# Substitutions in a minibinder against a PadR-family regulator

The target was a bacterial transcriptional regulator of the PadR family.

Target sequence: MARDQGALLQGTLGLLILKALVVQELHGYGIARWVQDVTGDVLQIEEGSLYPALRRLEDRGLISSRWAITENNRRARWYALTRAGRAHLREDASTWLQFSRAVTQVLRAEPSVL

Starting minibinder: SEDEAFAILAEYALQFIEENREELRRLGPANIDEIFEQYKAFLEALRAAGIDIPDDVDEDEFMDRFEFLFLRYFDR

A model of the two together, with the target as the first chain:
Amino acid sequence: MARDQGALLQGTLGLLILKALVVQELHGYGIARWVQDVTGDVLQIEEGSLYPALRRLEDRGLISSRWAITENNRRARWYALTRAGRAHLREDASTWLQFSRAVTQVLRAEPSVL
Amino acid sequence: SEDEAFAILAEYALQFIEENREELRRLGPANIDEIFEQYKAFLEALRAAGIDIPDDVDEDEFMDRFEFLFLRYFDR
């Protein structure tokens, strides 16, 4: 299940990252852990997918980063949502919810035999 | 590329973690600096044996990405 999520996550990974950062700054593992916890272990973001996505979001100005100390007294890169990132999340989340509702309607539709 | 280098390093990190499960559980996440040093020594041993291990990555970023893999292991 988790391994088969790669293609499905590819289209939504940025949305998940931005959402995780709405109320707090997080380091990379913190982002992945938050998404995993909220979804009851259904979504498990892998290190190899996460860090390239963080780089792309930062290059687009949607997040920013800084080095700071973690709760384990170790230096880590922390990420924060920018104003542009917050605006993008609002629009992108609305579009996704509309799309997912439509897809669900198709999947639950009962075909006519006539 | 740098993403390819980190992918190789991540594979060896998972191998290192698997080969050292009991020791790492004993040390715990509070000792991650020591564990990272042991992992670097593991890589140097592979290099000494002739295995082509990437060595031109940013060490802070390398440590940060190693910590991800390690913390996930401890949350299991």
């Amino acid at each position: 299940m988790a391994r088969d999520q790669g293609a499905l996550l590819q289209g939504t990974l940025g949305l998940l990252i931005l959402k995780a950062l709405v109320v707090q700054e997080l380091h990379g593992y913190g982002i992945a852990r938050w998404v995993q916890d909220v979804t009851g272990d259904v979504l498990q973001i892998e290190e190899g997918s996460l860090y390239p996505a963080l780089r792309r979001l930062e290059d687009r100005g949607l997040i920013s980063s800084r080095w700071a100390i973690t709760e384990n007294n170790r230096r880590a890169r922390w990420y924060a949502l920018t104003r542009a990132g917050r605006a993008h999340l609002r629009e992108d989340a609305s579009t996704w919810l509309q799309f997912s509702r439509a897809v669900t309607q198709v999947l639950r539709a009962e075909p006519s035999v006539l | 590329s740098e993403d390819e280098a980190f992918a190789i390093l991540a594979e060896y990190a998972l191998q290192f973690i698997e080969e050292n499960r009991e020791e790492l559980r004993r040390l715990g996440p509070a000792n991650i600096d020591e564990i990272f040093e042991q992992y670097k020594a593991f890589l140097e041993a592979l290099r000494a044996a002739g295995i082509d291990i990437p060595d031109d990555v940013d060490e802070d970023e390398f440590m940060d990405r190693f910590e991800f893999l390690f913390l996930r292991y401890f949350d299991r």

All structures and binding effects here were computed rather than measured, and they may be mistaken.

## The binder's third helix

The first candidate, D64->E + F68->H, was predicted to bind far more weakly than the starting design. Both positions lay in the binder's third helix. D64 had rested against target W67 and A76 and formed a salt bridge with R74, while F68 had nestled among target G28, Y29, A32, E46, E47, L50 and Y51. The variant could not be placed reliably on the target. Smaller, more polar histidine may have filled the phenylalanine's pocket poorly, although the two substitutions were not separated.

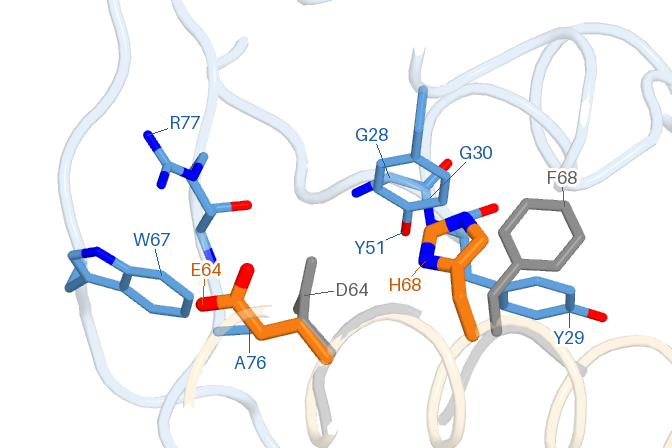
F68->H + D64->E overlaid on the earlier pose near target Y29, Y51 and W67, with old side chains gray, new ones orange and target residues blue. These views use one predicted model apiece and draw its polar contacts as dashes; only those that persist from model to model count as bonds in the text.

R65->F + L69->K was expected to reduce affinity sharply. Binder R65 had lain against target Y51 and paired with E47, which binder L69 also touched. No dependable complex emerged. Phenylalanine cannot form arginine's salt bridge, and a lysine one turn away apparently did not make up for it.

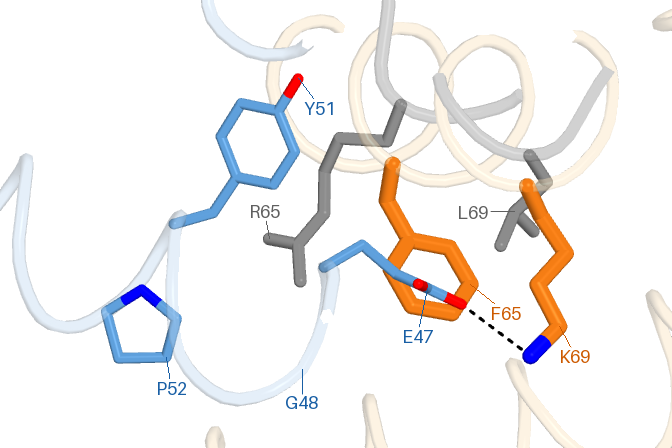
R65->F + L69->K beside target E47, G48, Y51 and P52.

D64->E + D75->N was predicted to be harmless but no improvement, so the starting design remained the running best. The longer E64 exchanged its former partners for target Y51 and a salt bridge with R77. Near the helix's end, N75 kept the hydrogen bond to target Y29 but lost the packing against that ring and the salt bridge with R33. This tolerance pointed to F68->H as the likelier problem in the first candidate.

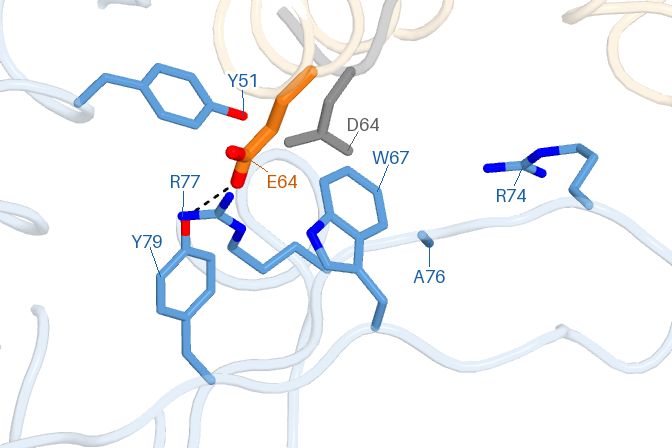
D64->E among target Y51, W67, R74 and R77.

## The rim and the target's strands

With L9->N + R76->S, the binder was predicted to bind more tightly, and this candidate became the running best. Position 9, in the first helix, had no persistent contact with the target before or after. The terminal R76 had only grazed target Q44, and serine made no lasting contact. Elsewhere, binder D64 gained packing against target Y51. These contacts did not readily explain the gain.

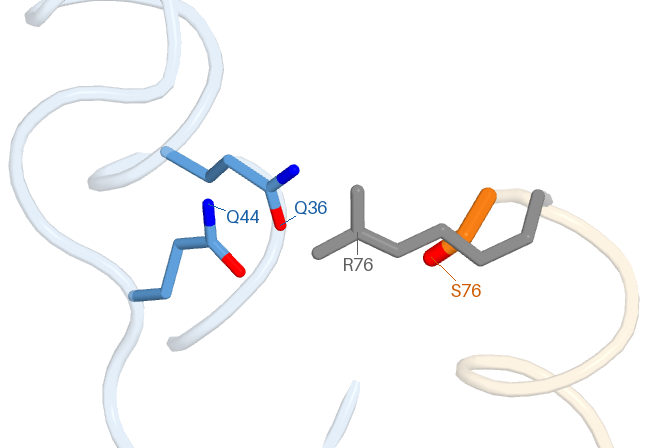
R76->S near target Q36 and Q44.

A30->K + D60->N + E67->A + L71->M was expected to enhance affinity further, and all four substitutions joined N9 and S76 in the running best. Binder loop position 30 still just brushed target N72. In the third helix, N60 stayed against target W67 and A67 against target R74, but they gave up their salt bridges to R75 and R74, respectively. M71 kept leucine's packing on target Y29 and added a hydrogen bond to it through the binder backbone.

Neighbors shifted too: binder E61 switched its salt bridge from target R55 to R77 and settled against W67, while binder D64 left target Y51. The new contacts may have outweighed the lost ion pairs, which often contribute little when exposed to water, but no single substitution could be credited.

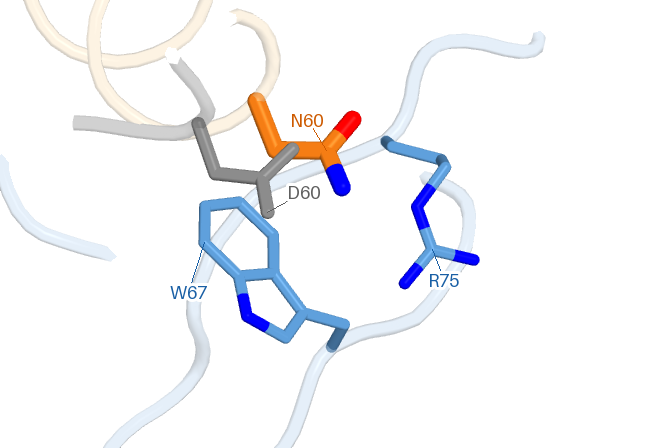
D60->N next to target W67 and R75.

## The face toward the target's helices

A large loss of affinity was predicted for M63->L + R65->W + A67->K + S76->K. Binder M63 and A67 had both leaned on target R74, and S76 had lacked a steady partner. The variant's binding geometry was uncertain. Plausibly, tryptophan's inability to replace the R65 salt bridge with target E47 mattered, as might the positive charge of K67 beside target R74.

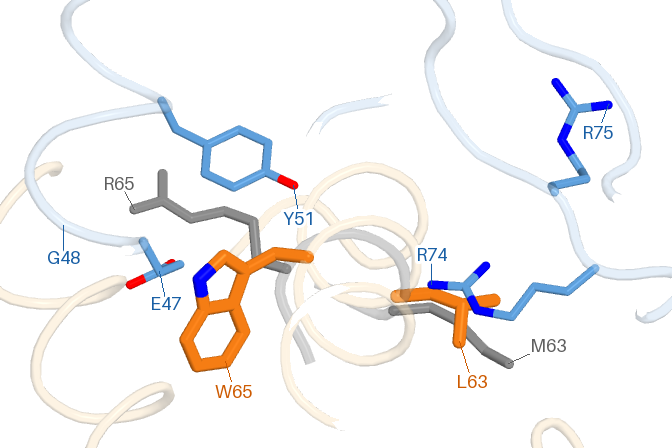
R65->W + M63->L overlaid on the earlier pose near target E47, Y51 and R74.

D3->Y + F68->W was predicted to be very harmful, and gave no trustworthy bound arrangement. D3, in the binder's first helix, had formed a salt bridge with target R55 that neutral tyrosine could not reproduce. Tryptophan kept position 68 aromatic, but its double ring may have been too large for the pocket between target Y29 and Y51.

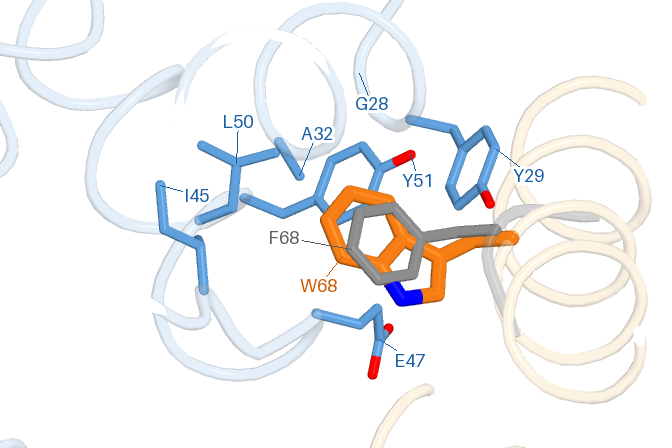
F68->W among target G28, Y29, A32, L50 and Y51.

The candidate D3->W + L69->N was predicted to bind much more weakly. W3 lay against target P52 instead of pairing with R55, which binder E2 took over. N69 replaced leucine's packing on target E47 with a hydrogen bond. These reasonable-looking contacts left the size of the loss unexplained, although asparagine's low helix propensity may have unsettled the helix beside binder F68.

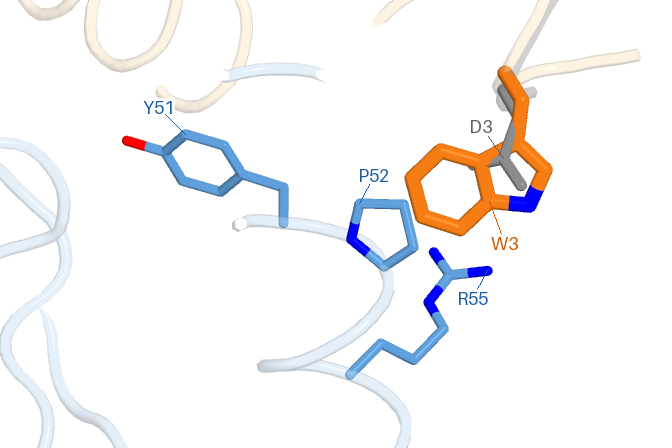
D3->W beside target Y51, P52 and R55.

For F68->Q + R72->W, affinity was expected to fall steeply, and the binder found no well-defined position. Binder R72 had donated a hydrogen bond to the backbone of target I45 and paired with E46. Tryptophan lacks that charge, and glutamine lacks the broad nonpolar face of F68, so two adjacent anchors were probably weakened together.

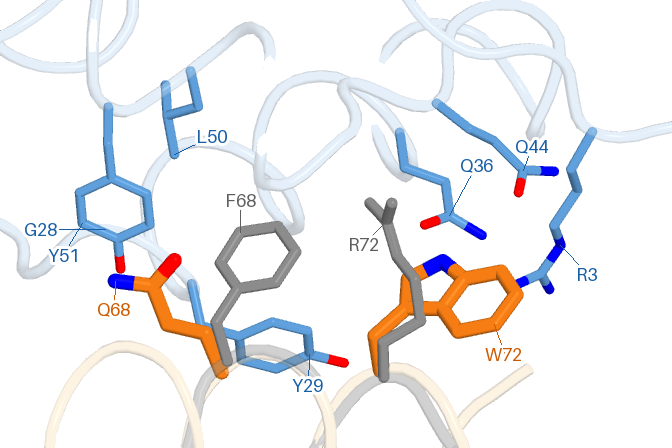
F68->Q + R72->W overlaid on the earlier pose near target Y29, Q44, L50 and Y51.

## The flanks at target W67, R74 and Y29

N60->D + M63->G left predicted affinity about the same and was not carried forward. D60 remained against target W67 and recovered the salt bridge with R75, whereas G63 scarcely reached target R74, on which methionine had rested. Either both changes mattered little or their effects canceled.

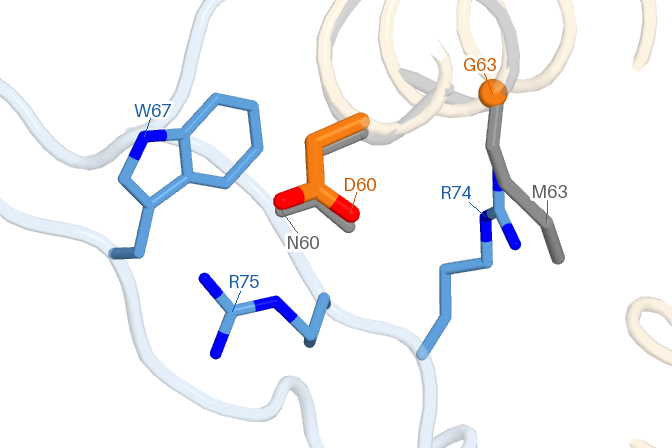
N60->D + M63->G near target W67, R74 and R75.

P29->K + I32->L + N60->Q + D75->S was expected to reduce affinity. Loop residue K29 made fuller contact with target N72 than proline had, L32 in the second helix retained the contact with target R74, and Q60 added a hydrogen bond to target R75 while staying on W67. Binder D64 also gained a hydrogen bond to the backbone of target R77. However, the short S75 lost aspartate's hydrogen bond and packing with target Y29, and binder E61 came away from target W67. Those losses may have outweighed the additions.

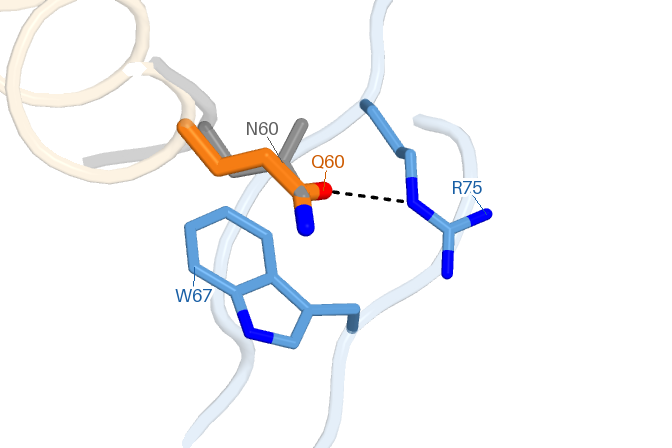
N60->Q beside target W67 and R75.

The combination K30->E + M63->F + M71->Y + D75->G was predicted to bind more weakly. E30 lost the glancing contact with target N72, and F63 lay on target R75 instead of R74. Y71 preserved methionine's contacts with target Y29 and also reached R74 with packing and a hydrogen bond, while G75 only skimmed target Y29 and R33. Binder D64 gained a hydrogen bond to target Y51, but binder E61 lost target W67 and R77, and binder A67 lost target R74. As in the preceding candidate, weaker contacts at binder positions 61 and 75 were possible causes.

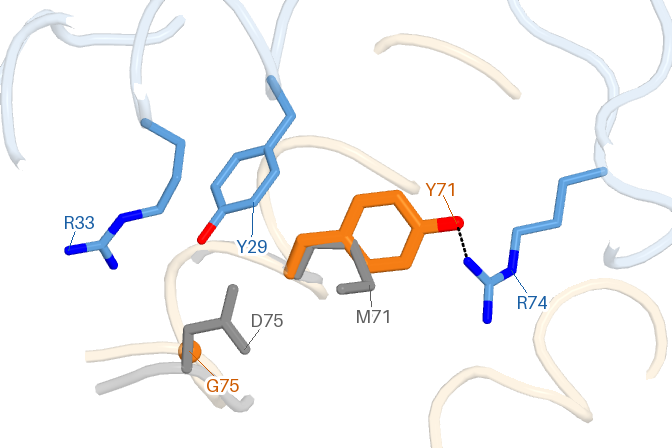
M71->Y + D75->G near target Y29, R33 and R74.

## The central pocket and its surroundings

D64->E + F68->K was predicted to be strongly harmful, with no reliable placement of the binder. Because D64->E had been tolerated earlier, albeit in a different background, suspicion fell on the lysine. It would put a flexible, charged chain into a pocket previously filled by a flat hydrophobic ring.

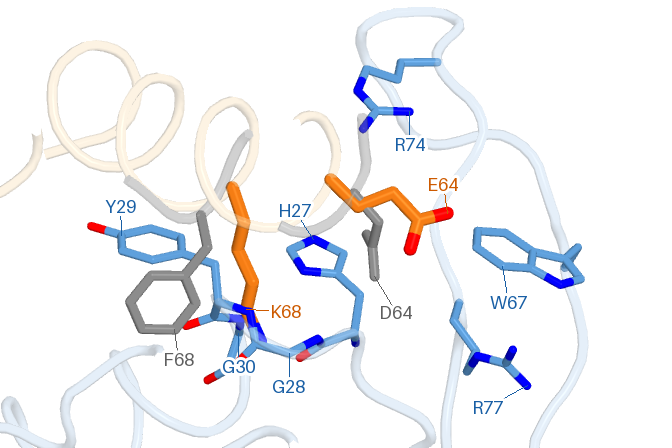
F68->K + D64->E overlaid on the earlier pose near target G28, Y29, W67 and R77.

Much weaker binding was predicted for I32->K + E61->D. Binder I32 had touched target R74, and binder E61 had lain across target W67 while pairing with R77. The new contacts could not be established. Lysine may have been repelled by R74, and aspartate, one methylene shorter than glutamate, may have fallen short of R77.

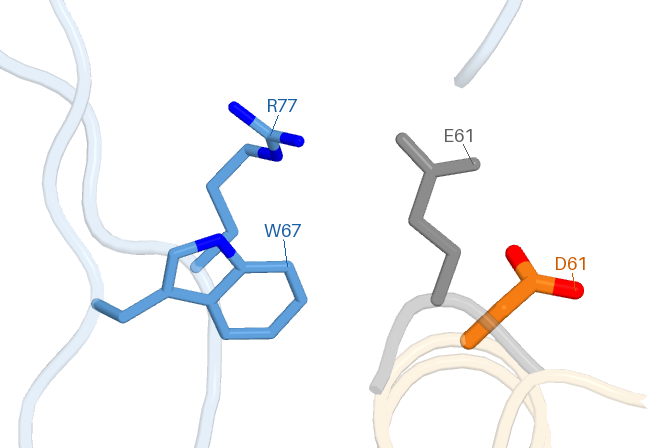
E61->D overlaid on the earlier pose beside target W67 and R77.

D33->N + D64->Y + R65->Y + R72->M was expected to reduce affinity greatly, and yielded no convincing complex. D33, in the binder's second helix, had only brushed target N73 and R74. The likelier costs were a bulky tyrosine where D64 had fitted against target W67 and A76, and the removal of both arginines that paired with target E46 and E47.

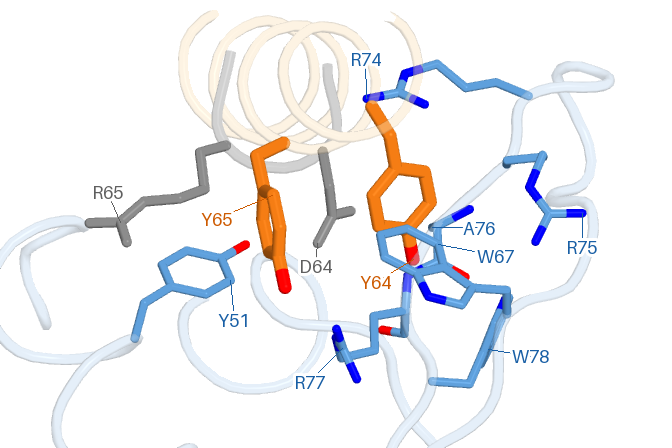
D64->Y + R65->Y overlaid on the earlier pose near target Y51, W67, A76 and R77.

With R65->Q + M71->Q, the binder was predicted to bind far more weakly, and its orientation was unresolved. Glutamine can form hydrogen bonds, but it offered neither arginine's charge to target E47 nor methionine's nonpolar surface to target Y29. Every replacement of binder R65 had accompanied a large predicted loss, suggesting that its salt bridge mattered, though it was never changed alone.

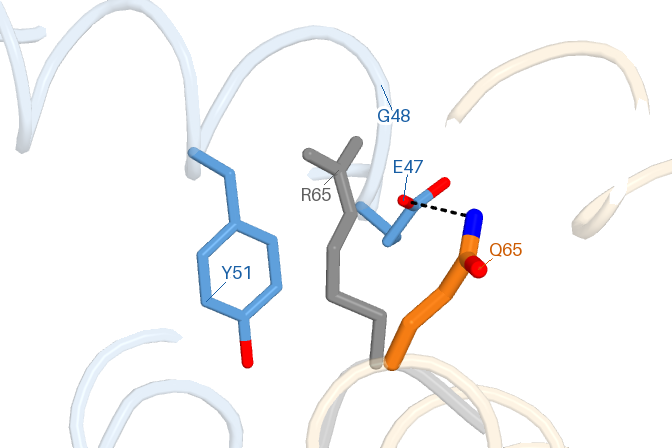
R65->Q beside target E47, G48 and Y51.

F68->V + L69->D was predicted to be severely harmful. No bound structure could be trusted, but short, branched valine probably left much of the pocket empty. Aspartate would also place a negative charge where leucine had met the acidic target E47.

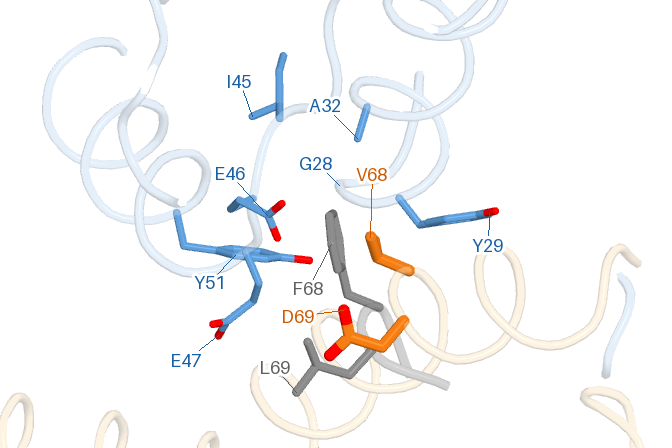
F68->V + L69->D overlaid on the earlier pose near target Y29, A32, E47 and Y51.

Affinity was expected to drop markedly with K30->Y + D64->G, and the mode of binding was unclear. Binder K30 had hardly engaged target N72, making position 64 the more plausible cause. Glycine removed the side chain that had met target W67 and A76, and its flexibility may have loosened the helix.

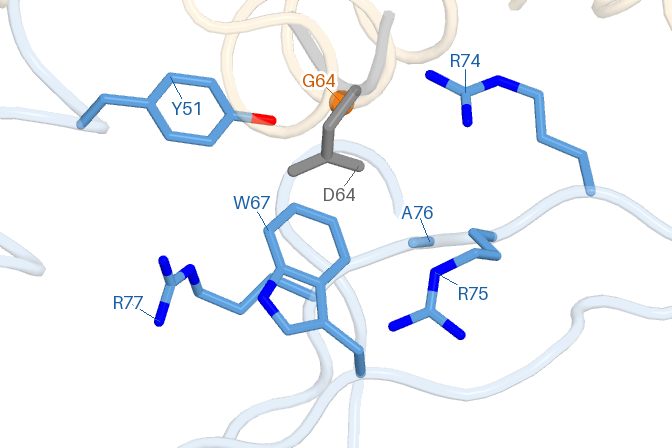
D64->G overlaid on the earlier pose near target Y51, W67 and A76.

D3->E + N60->D + D64->L + F68->H was predicted to bind far more weakly, without settling into a credible complex. E3 conserved the charge facing target R55, and D60 had been tolerated before. The more likely causes were histidine in the pocket, as in the first candidate, and the loss of an acidic side chain at position 64 beside the target's arginine-rich strand.

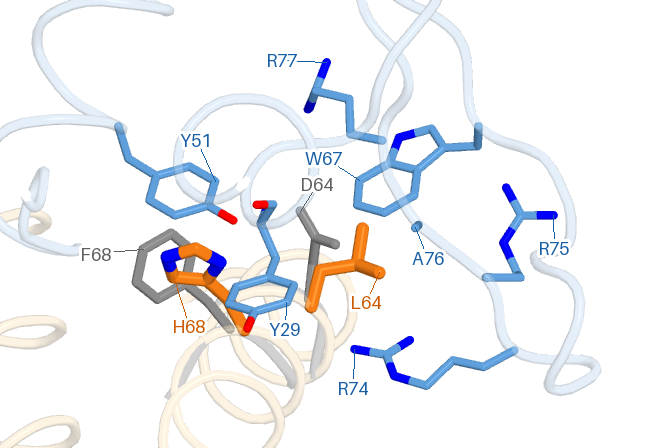
F68->H + D64->L overlaid on the earlier pose near target Y29, Y51, W67 and R74.

## The interface as a whole

The best design carried L9->N + A30->K + D60->N + E67->A + L71->M + R76->S. It was predicted to bind far more tightly than the starting design, with a confidently modelled interface.

Final sequence: SEDEAFAINAEYALQFIEENREELRRLGPKNIDEIFEQYKAFLEALRAAGIDIPDDVDENEFMDRFAFLFMRYFDS

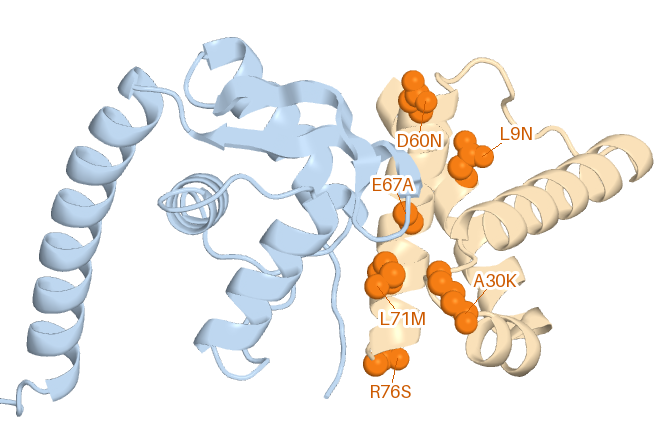
The whole final complex, with the target pale blue, the binder pale orange and side chains that differ from the start as orange spheres.

The predictions favored an interface carried by the binder's third helix, with phenylalanine at position 68 in the pocket lined by target G28, Y29, A32, L50 and Y51. Around it, they favored arginines at 65 and 72 facing target E47 and E46, and nonpolar leucine at 69. Toward the target's strands, acidic E61 and D64 suited target W67 and its basic surroundings. At target Y29, the preferred partners were a flexible, nonpolar M71 and a hydrogen-bonding side chain at 75, either aspartate or possibly asparagine. From the other helices, binder D3 paired with target R55 and binder I32 lay against target R74.

Salt bridges from binder positions 60 and 67 appeared dispensable, and extra contacts at the rim did not guarantee tighter predicted binding. The predictions disfavored smaller, larger or polar replacements for F68, loss of either arginine, polar residues at 69, glycine or bulky hydrophobic residues at 64, very small residues at 75, and lysines facing target R74. Because every candidate combined substitutions, these preferences remained inferences, best supported at binder positions 68 and 65.